The target is the PRD domain-containing protein from Micrococcales.

Target sequence: MDPTLQERLDIFRAMPAVPDEAVDLVAAELTRLDPAQTLTDDQAGSFVSHAVNALARLSAGDVSVEAPSDTVYQQVRDEDPQAEERARAFVERVQARLGRALPEAELKFITIHFAALAQHTRKEHP

Starting minibinder sequence: MSFLEIINFIQKGLSEKGKSEKYVPQIVKELRDKGVSDSDIKAVVRDFFPDDPELVKAFEEALQ

The two are predicted to dock like this:
């Protein structure tokens, strides 16, 4: 794993408000999305910060989050339908581990992040 | 450009400039030169970087 991205995870793990399980779930999802471990902090740092904070909020019972704009979400879902499928699978894994379901607004943010990450892990031929 | 292409362009620009917010005006200029609308830049920044309000503010100021 990129050392800067690992440091980001380690900083979150040290925070009292962040459960170890939240960091573990996000680190495992990074591995699932990027088995070759090619993502850098510049590419995945925003996802890690958002996802860890979303899971920490969920663990604390805080589900008050505003959804992303429909325009951005709908275009992203249309361009990469697999990103939404992967986000739903992540939500199911979160529910299995933490016993709580992420709100729909968080599913949409995670979808946008997964689609953005896929742009870096897929090799495309023009 | 699609929203994903805009996201990737911003991420690359920030990485190349050392993640300094002082380079945000240059990134905005480059996106505008590629024909990206100010409204699309705002939407992407607000939806993808909501946990970095200083970055969001820097983009919004550069777009004024």
């Amino acid at each position: 794993m990129d050392p800067t991205l690992q440091e980001r995870l380690d900083i979150f793990r040290a925070m009292p408000a962040v459960p170890d399980e939240a960091v573990d779930l996000v680190a495992a999802e990074l591995t699932r999305l990027d088995p070759a471990q090619t993502l850098t902090d510049d590419q995945a740092g925003s996802f890690v910060s958002h996802a860890v904070n979303a899971l920490a909020r969920l663990s604390a019972g805080d589900v008050s989050v505003e959804a992303p704009s429909d325009t951005v979400y709908q275009q992203v879902r249309d361009e990469d339908p697999q990103a939404e499928e992967r986000a739903r699978a992540f939500v199911e894994r979160v529910q299995a581990r933490l016993g709580r379901a992420l709100p729909e607004a968080e599913l949409k943010f995670i979808t946008i992040h997964f689609a953005a990450l896929a742009q870096h892990t897929r090799k495309e031929h023009p | 450009m699609s929203f994903l292409e805009i996201i990737n362009f911003i991420q690359k620009g920030l990485s190349e400039k050392g993640k300094s917010e002082k380079y945000v005006p240059q990134i905005v200029k480059e996106l505008r030169d590629k024909g990206v609308s100010d409204s699309d830049i705002k939407a992407v920044v607000r939806d993808f970087f909501p946990d970095d309000p200083e970055l969001v503010k820097a983009f919004e100021e550069a777009l004024q």

All structures and binding outcomes here are computed predictions, not measurements.

## Round 1

Is the p.Phe3Trp, p.Asn8Ala, p.Ser15Ala, p.Phe48Leu variant a poorer binder than the starting design, the first baseline?

Result: Yes, it is predicted to be far poorer. In the baseline, binder Phe3 lies against target Thr71, Val72 and Gln75, and binder Phe48 against target Ile112, His113 and Ala116. Binder Asn8 and Ser15 hydrogen-bond to target His120 and Asp42, respectively. With all four changed, no reliable binding arrangement emerges, and the baseline stays.

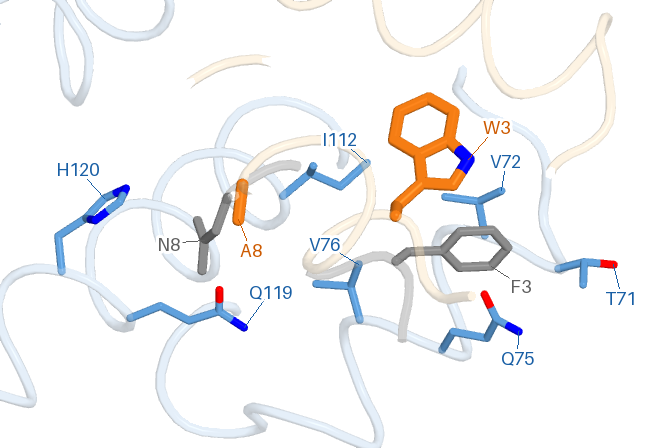
Mutations p.Phe3Trp and p.Asn8Ala near target Val72, Gln75 and His120, with old side chains gray, new ones orange and target residues blue. Throughout, dashed lines are the polar contacts of just the one model drawn; some don't hold up in repeat predictions, and the text doesn't count them.

## Round 2

Would p.Ser2Thr hurt the binder's grip on the target?

Result: No, predicted binding holds about steady. Binder Ser2, just before helix 1, hydrogen-bonds to target Glu79. Threonine keeps a hydroxyl but only grazes target Gln75 and Glu79, suggesting that the bond matters little. The baseline is unchanged.

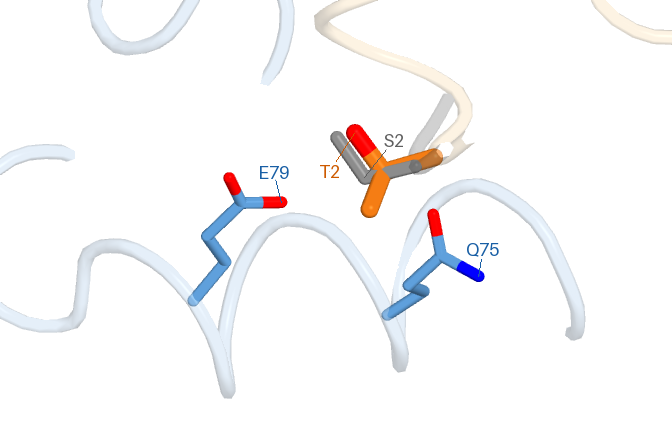
Mutation p.Ser2Thr beside target Gln75 and Glu79.

## Round 3

Do p.Phe3Arg, p.Ser15Arg, p.Ala43Val and p.Phe48Lys give the target a stronger partner than the baseline?

Result: No, a much weaker one is predicted, and the set is dropped. The variant cannot be placed with confidence. Charged side chains replace both of the binder's packing rings at positions 3 and 48, plausibly a poor match for nonpolar target residues such as Val72 and Ile112.

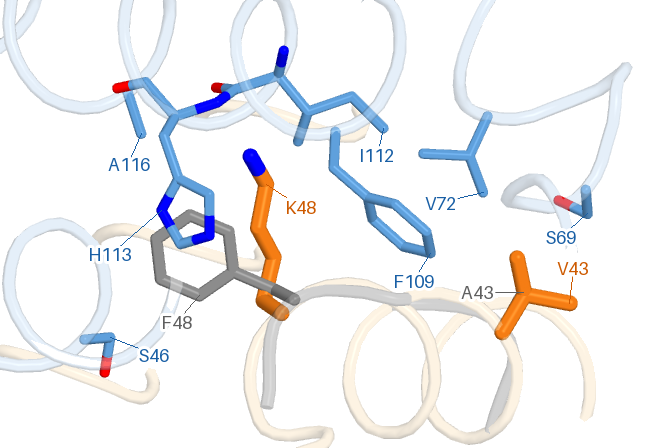
Mutations p.Phe48Lys and p.Ala43Val, laid onto the earlier pose, near target Val72, Ile112 and His113.

## Round 4

Do p.Ser2Asn, p.Ile7Met, p.Lys19Asn and p.Phe48Thr strengthen or weaken the complex?

Result: They greatly weaken the modelled complex and are discarded. The binder gives up both its Phe48 ring and the charge by which its loop residue Lys19 pairs with target Asp42. Either loss could explain why it finds no dependable position.

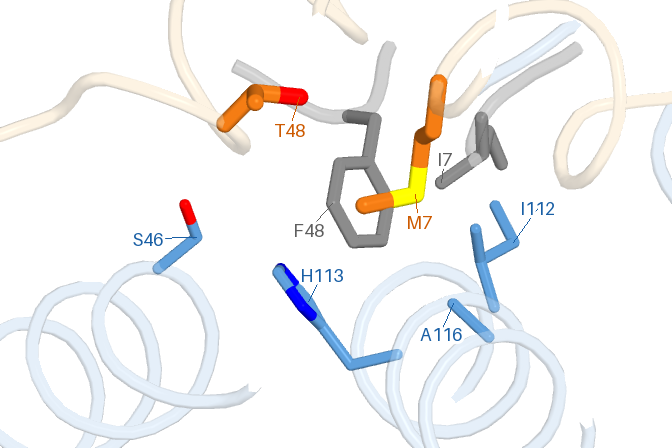
Mutations p.Phe48Thr and p.Ile7Met near target Ile112, His113 and Ala116.

## Round 5

Judge the p.Asn8Tyr, p.Ala43Gly, p.Asp47Tyr, p.Phe48Gln variant: does binding drop?

Result: Yes, predicted binding drops, so the baseline stands. In binder helix 3, Asp47 hydrogen-bonds to the backbone and side chain of target Ser69. Tyrosine may be too bulky for that role, and glutamine a poor stand-in for the neighboring ring, but the variant's placement is too uncertain to tell.

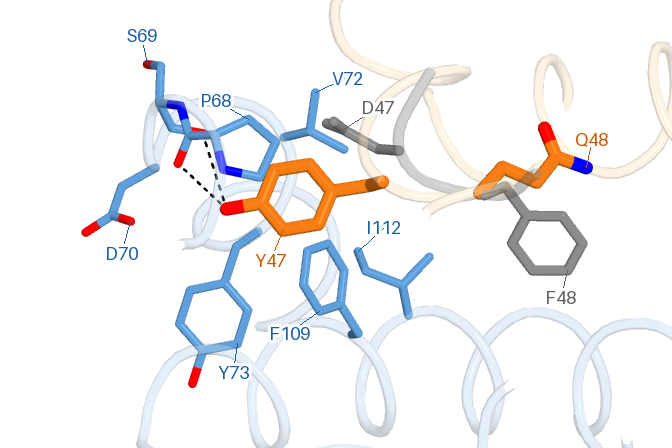
Mutations p.Asp47Tyr and p.Phe48Gln near target Pro68, Ser69, Val72 and Ile112.

## Round 6

Are p.Gly13Lys, p.Ala43Leu and p.Asp51Asn deleterious to binding?

Result: No, together they are predicted to be highly advantageous, and they enter the baseline. Binder Leu43 rests against target Val72, which alanine hardly reached. Binder Asn51 trades a hydrogen bond to target His50 for light contact, while binder Asp47 loses some packing. Binder Lys13 makes no lasting contact but may steady helix 1 better than glycine. No single mutation can take the credit.

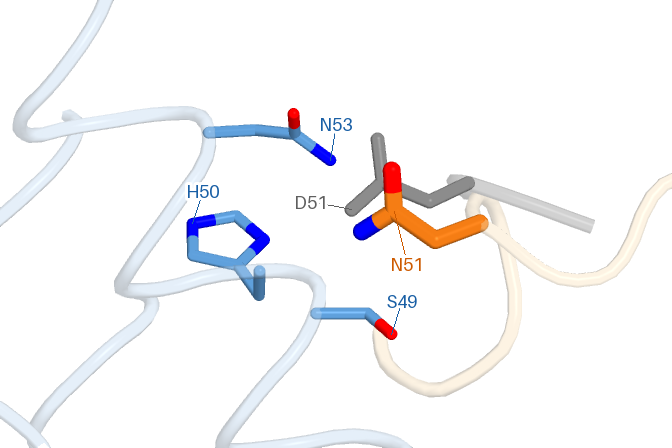
Mutation p.Asp51Asn beside target Ser49, His50 and Asn53.

## Round 7

Is the p.Pro50Ala variant a poorer binder than the baseline?

Result: No, it is predicted to be better and becomes the baseline. Neither residue at this loop position holds a steady target contact, but binder Asn51 now packs against target Ser49. Removing proline's backbone constraint may let the loop settle closer.

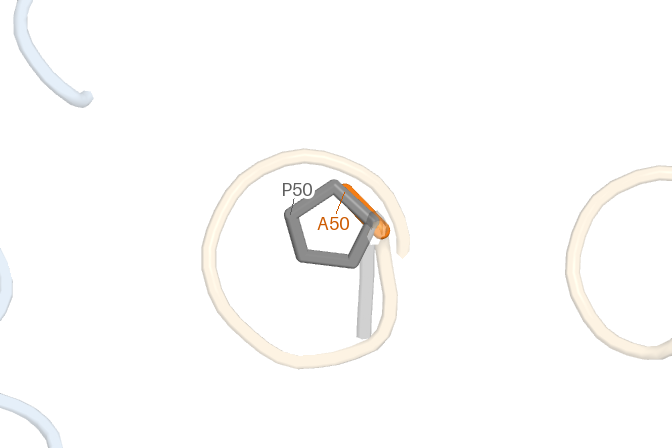
Mutation p.Pro50Ala, with no target residue close enough to draw.

## Round 8

Would p.Leu4Ile, p.Lys13Ala and p.Val36Leu hurt the binder's grip?

Result: Yes, they are expected to weaken it sharply and are not kept. Binder Ile4 retains leucine's contacts with target Val76, Glu79 and Ala115, exchanging target Ala116 for Gln119. Binder positions 13 and 36 have no steady contact before or after. These small shifts do not explain so large a loss.

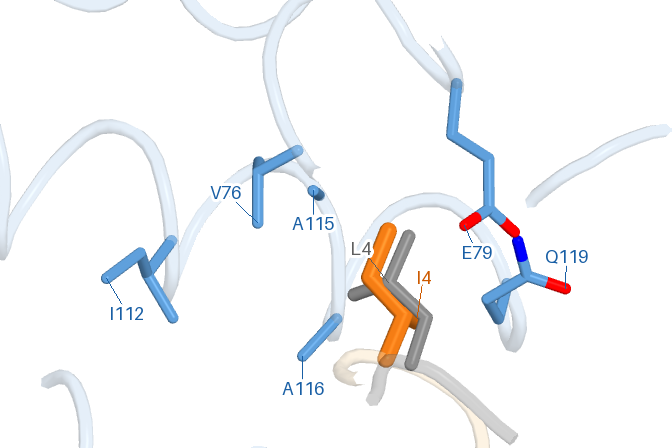
Mutation p.Leu4Ile among target Val76, Glu79, Ala115, Ala116 and Gln119.

## Round 9

Do p.Ser2Thr, p.Phe3Val, p.Lys17Leu and p.Phe49Tyr give the target a stronger partner?

Result: Yes, a stronger one is predicted, and all four are carried forward. Binder Thr2 and the backbones of Val3 and Leu4 all hydrogen-bond to target Glu79. The smaller valine may let the start of helix 1, with its free amide groups, approach that carboxylate. Binder Ala50 gains contact with target Phe109, though binder Leu4 and Leu43 lose some packing. Binder positions 17 and 49 still make little or no contact.

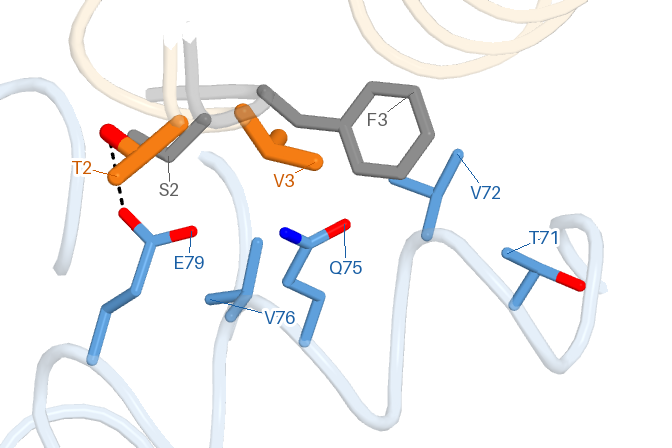
Mutations p.Phe3Val and p.Ser2Thr near target Gln75, Val76 and Glu79.

## Round 10

Do p.Ile7Val, p.Lys19Pro, p.Asp47Glu and p.Phe48Trp strengthen or weaken the complex?

Result: They weaken the predicted complex severely and are set aside. No trustworthy arrangement appears. Proline cannot reproduce binder Lys19's salt bridges to target Asp41 and Asp42, and the larger glutamate and tryptophan may crowd the face of helix 3.

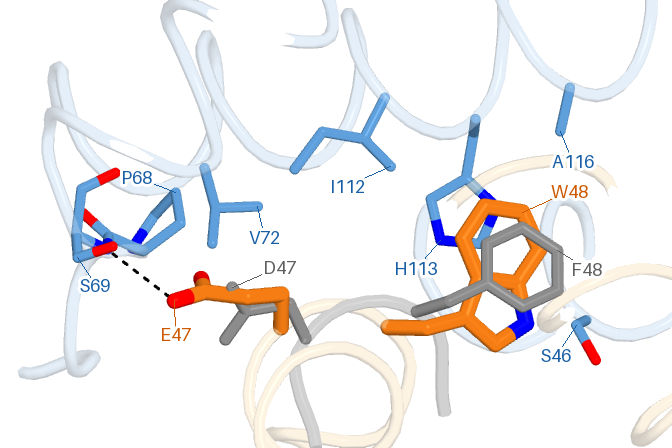
Mutations p.Asp47Glu and p.Phe48Trp near target Ser46, Ser69, His113 and Ala116.

## Round 11

Judge the p.Gln11Arg, p.Ser15Ala, p.Val44Ala, p.Gln64Ser variant: does binding drop?

Result: Yes, computed binding drops steeply, and the baseline holds. Binder Gln11, in helix 1, normally hydrogen-bonds to target His120 and the backbone of target Gln43. The variant docks differently, with its Arg11 against target Ile11 and its other new residues lacking steady contacts. Losing the helix 1 hydrogen bonds may permit this shift.

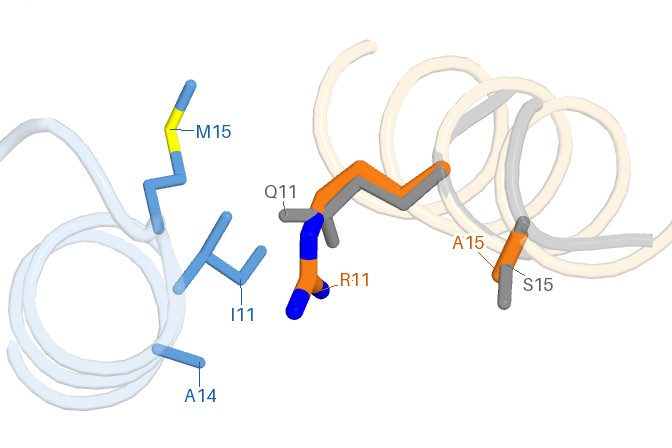
Mutations p.Gln11Arg and p.Ser15Ala, with the old binder laid onto the new pose, near target Ile11, Ala14 and Met15.

## Round 12

Is p.Gln11Arg alone deleterious to binding?

Result: Yes, it is predicted to be strongly deleterious and is rejected. Binder Arg11 still hydrogen-bonds to target His120 and lies against target Asp42 and Gln43, but the bond to the Gln43 backbone is gone. The site appears to suit glutamine's shorter, neutral side chain.

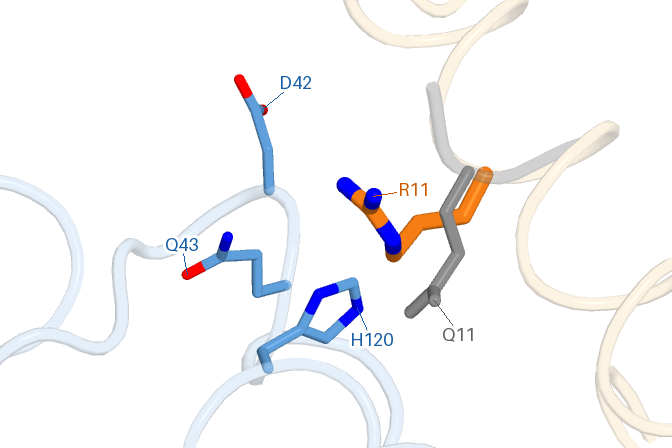
Mutation p.Gln11Arg beside target Asp42, Gln43 and His120.

## Round 13

Is the p.Val3Ala, p.Gln11Arg, p.Asn51Ser variant a poorer binder than the baseline?

Result: Yes, it is modelled as far poorer and is dropped. Binder Arg11 now bonds to the backbones of target Gln43 and Ala116 but misses His120, again failing to reproduce glutamine's bridge. Binder residues 3 and 4 also lose their backbone bonds to target Glu79, while binder Ser51 keeps contact with target His50.

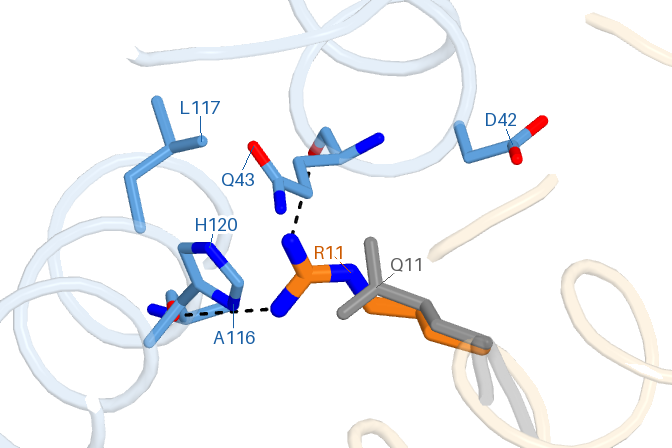
Mutation p.Gln11Arg near target Gln43, Ala116 and His120.

## Round 14

Would p.Gln11Arg, p.Ser15Ala and p.Lys19Arg hurt the binder's grip?

Result: Yes, predicted binding is much weaker, leaving the baseline in place. Binder Arg11 and Ala15 touch target Asp42 but form no hydrogen bonds. Binder Arg19 keeps its charge yet loses the salt bridges to target Asp41 and Asp42. Because p.Gln11Arg is costly alone, the others' share is unclear.

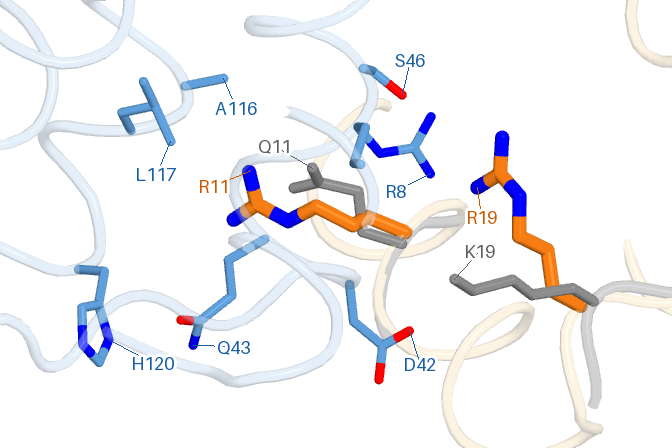
Mutations p.Gln11Arg and p.Lys19Arg near target Asp42, Gln43, Ser46 and His120.

## Round 15

Do p.Ser15Ala, p.Glu30Met, p.Asp40Gln and p.Val45Ala give the target a stronger partner?

Result: Yes, the variant is predicted to be stronger and becomes the baseline. Binder Ala15 stays against target Asp42 without serine's hydrogen bond, which therefore seems dispensable. Binder Gln40 brushes target Gln75, while binder Met30 and Ala45 make no lasting contact. Binder Asn51 gains packing with target Asn53, and binder Thr2 loses its bond to target Glu79. The contacts do not clearly explain the gain.

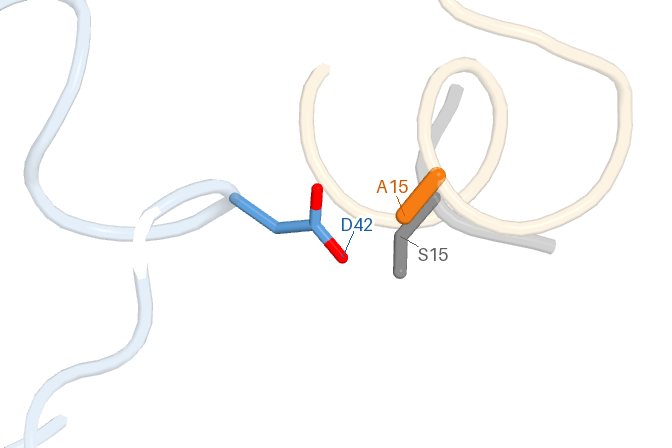
Mutation p.Ser15Ala beside target Asp42.

## Round 16

Do p.Gln11Ile, p.Ala15Lys, p.Lys19Arg and p.Asp47Arg strengthen or weaken the complex?

Result: They greatly weaken the computed complex and are not adopted. The binder has no convincing placement. Isoleucine cannot supply the side-chain hydrogen bonds of binder Gln11, and a long, positive arginine probably cannot replace binder Asp47 at target Ser69.

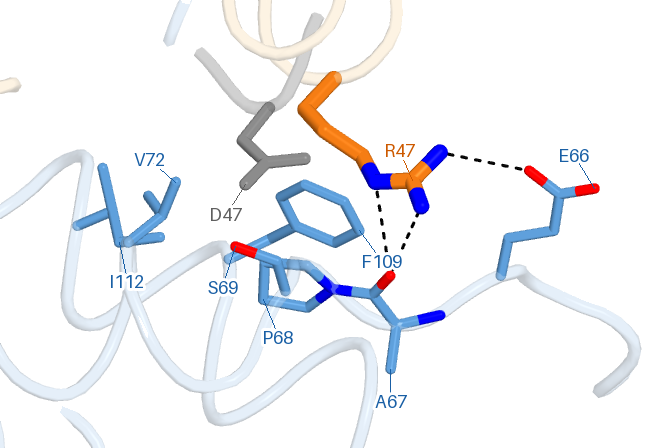
Mutation p.Asp47Arg near target Pro68, Ser69 and Val72.

## Round 17

Judge the p.Ile7Glu, p.Lys19Glu, p.Arg46Gln, p.Tyr49Leu variant: does binding drop?

Result: Yes, predicted binding falls a long way, and the baseline remains. The variant's position is unresolved. Binder Glu19 would likely repel target Asp41 and Asp42, and binder Glu7 would bring charge near nonpolar target Ile112 and Ala116. Binder Arg46 and Tyr49 have only glancing contacts to lose.

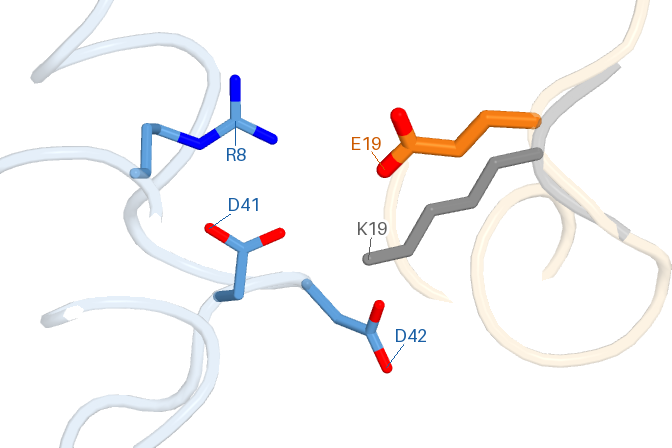
Mutation p.Lys19Glu, laid onto the earlier pose, near target Arg8, Asp41 and Asp42.

## What does this target want from a binder?

The best design comes from round 15 and also carries the mutations of rounds 6, 7 and 9. It is predicted to bind far better than the start, with a confidently modelled interface.

Final sequence: MTVLEIINFIQKKLAELGKSEKYVPQIVKMLRDKGVSDSQIKLVARDFYANDPELVKAFEEALQ

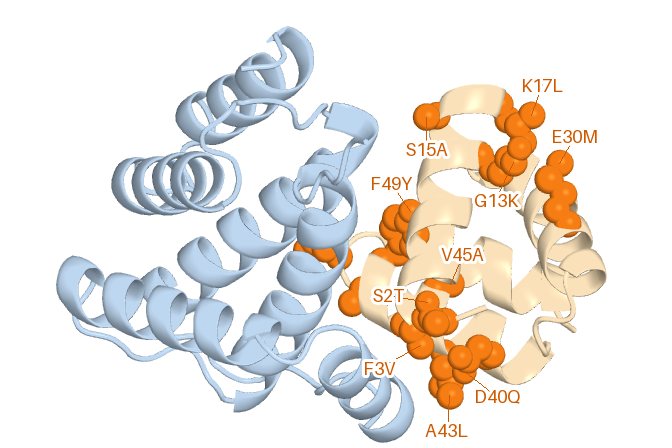
The whole final complex, with the target pale blue, the binder pale orange and side chains that differ from the start as orange spheres.

Along binder helix 1, the predictions favor Val3 and Leu4, whose backbones bond to target Glu79 while they pack against the target helices bearing Val76 and Ala116. They favor a neutral amide at binder Gln11, bridging target His120 and the Gln43 backbone. Alanine suffices at binder position 15, and binder Lys19 supplies the positive charge for target Asp41 and Asp42.

Along binder helix 3, they favor the short carboxylate of Asp47 at target Ser69, and the ring of binder Phe48 against target Ser46, His113 and Ala116. In the binder loop that follows, alanine is preferred to proline at position 50, and Asn51 lies against target His50 and Asn53.

The clearest thing to avoid is arginine at binder position 11, which lowers predicted binding on its own. The predictions also discourage replacing binder Leu4, Lys19, Asp47 or Phe48, even with similar residues, although those positions are only ever changed alongside others, so their individual importance remains an inference.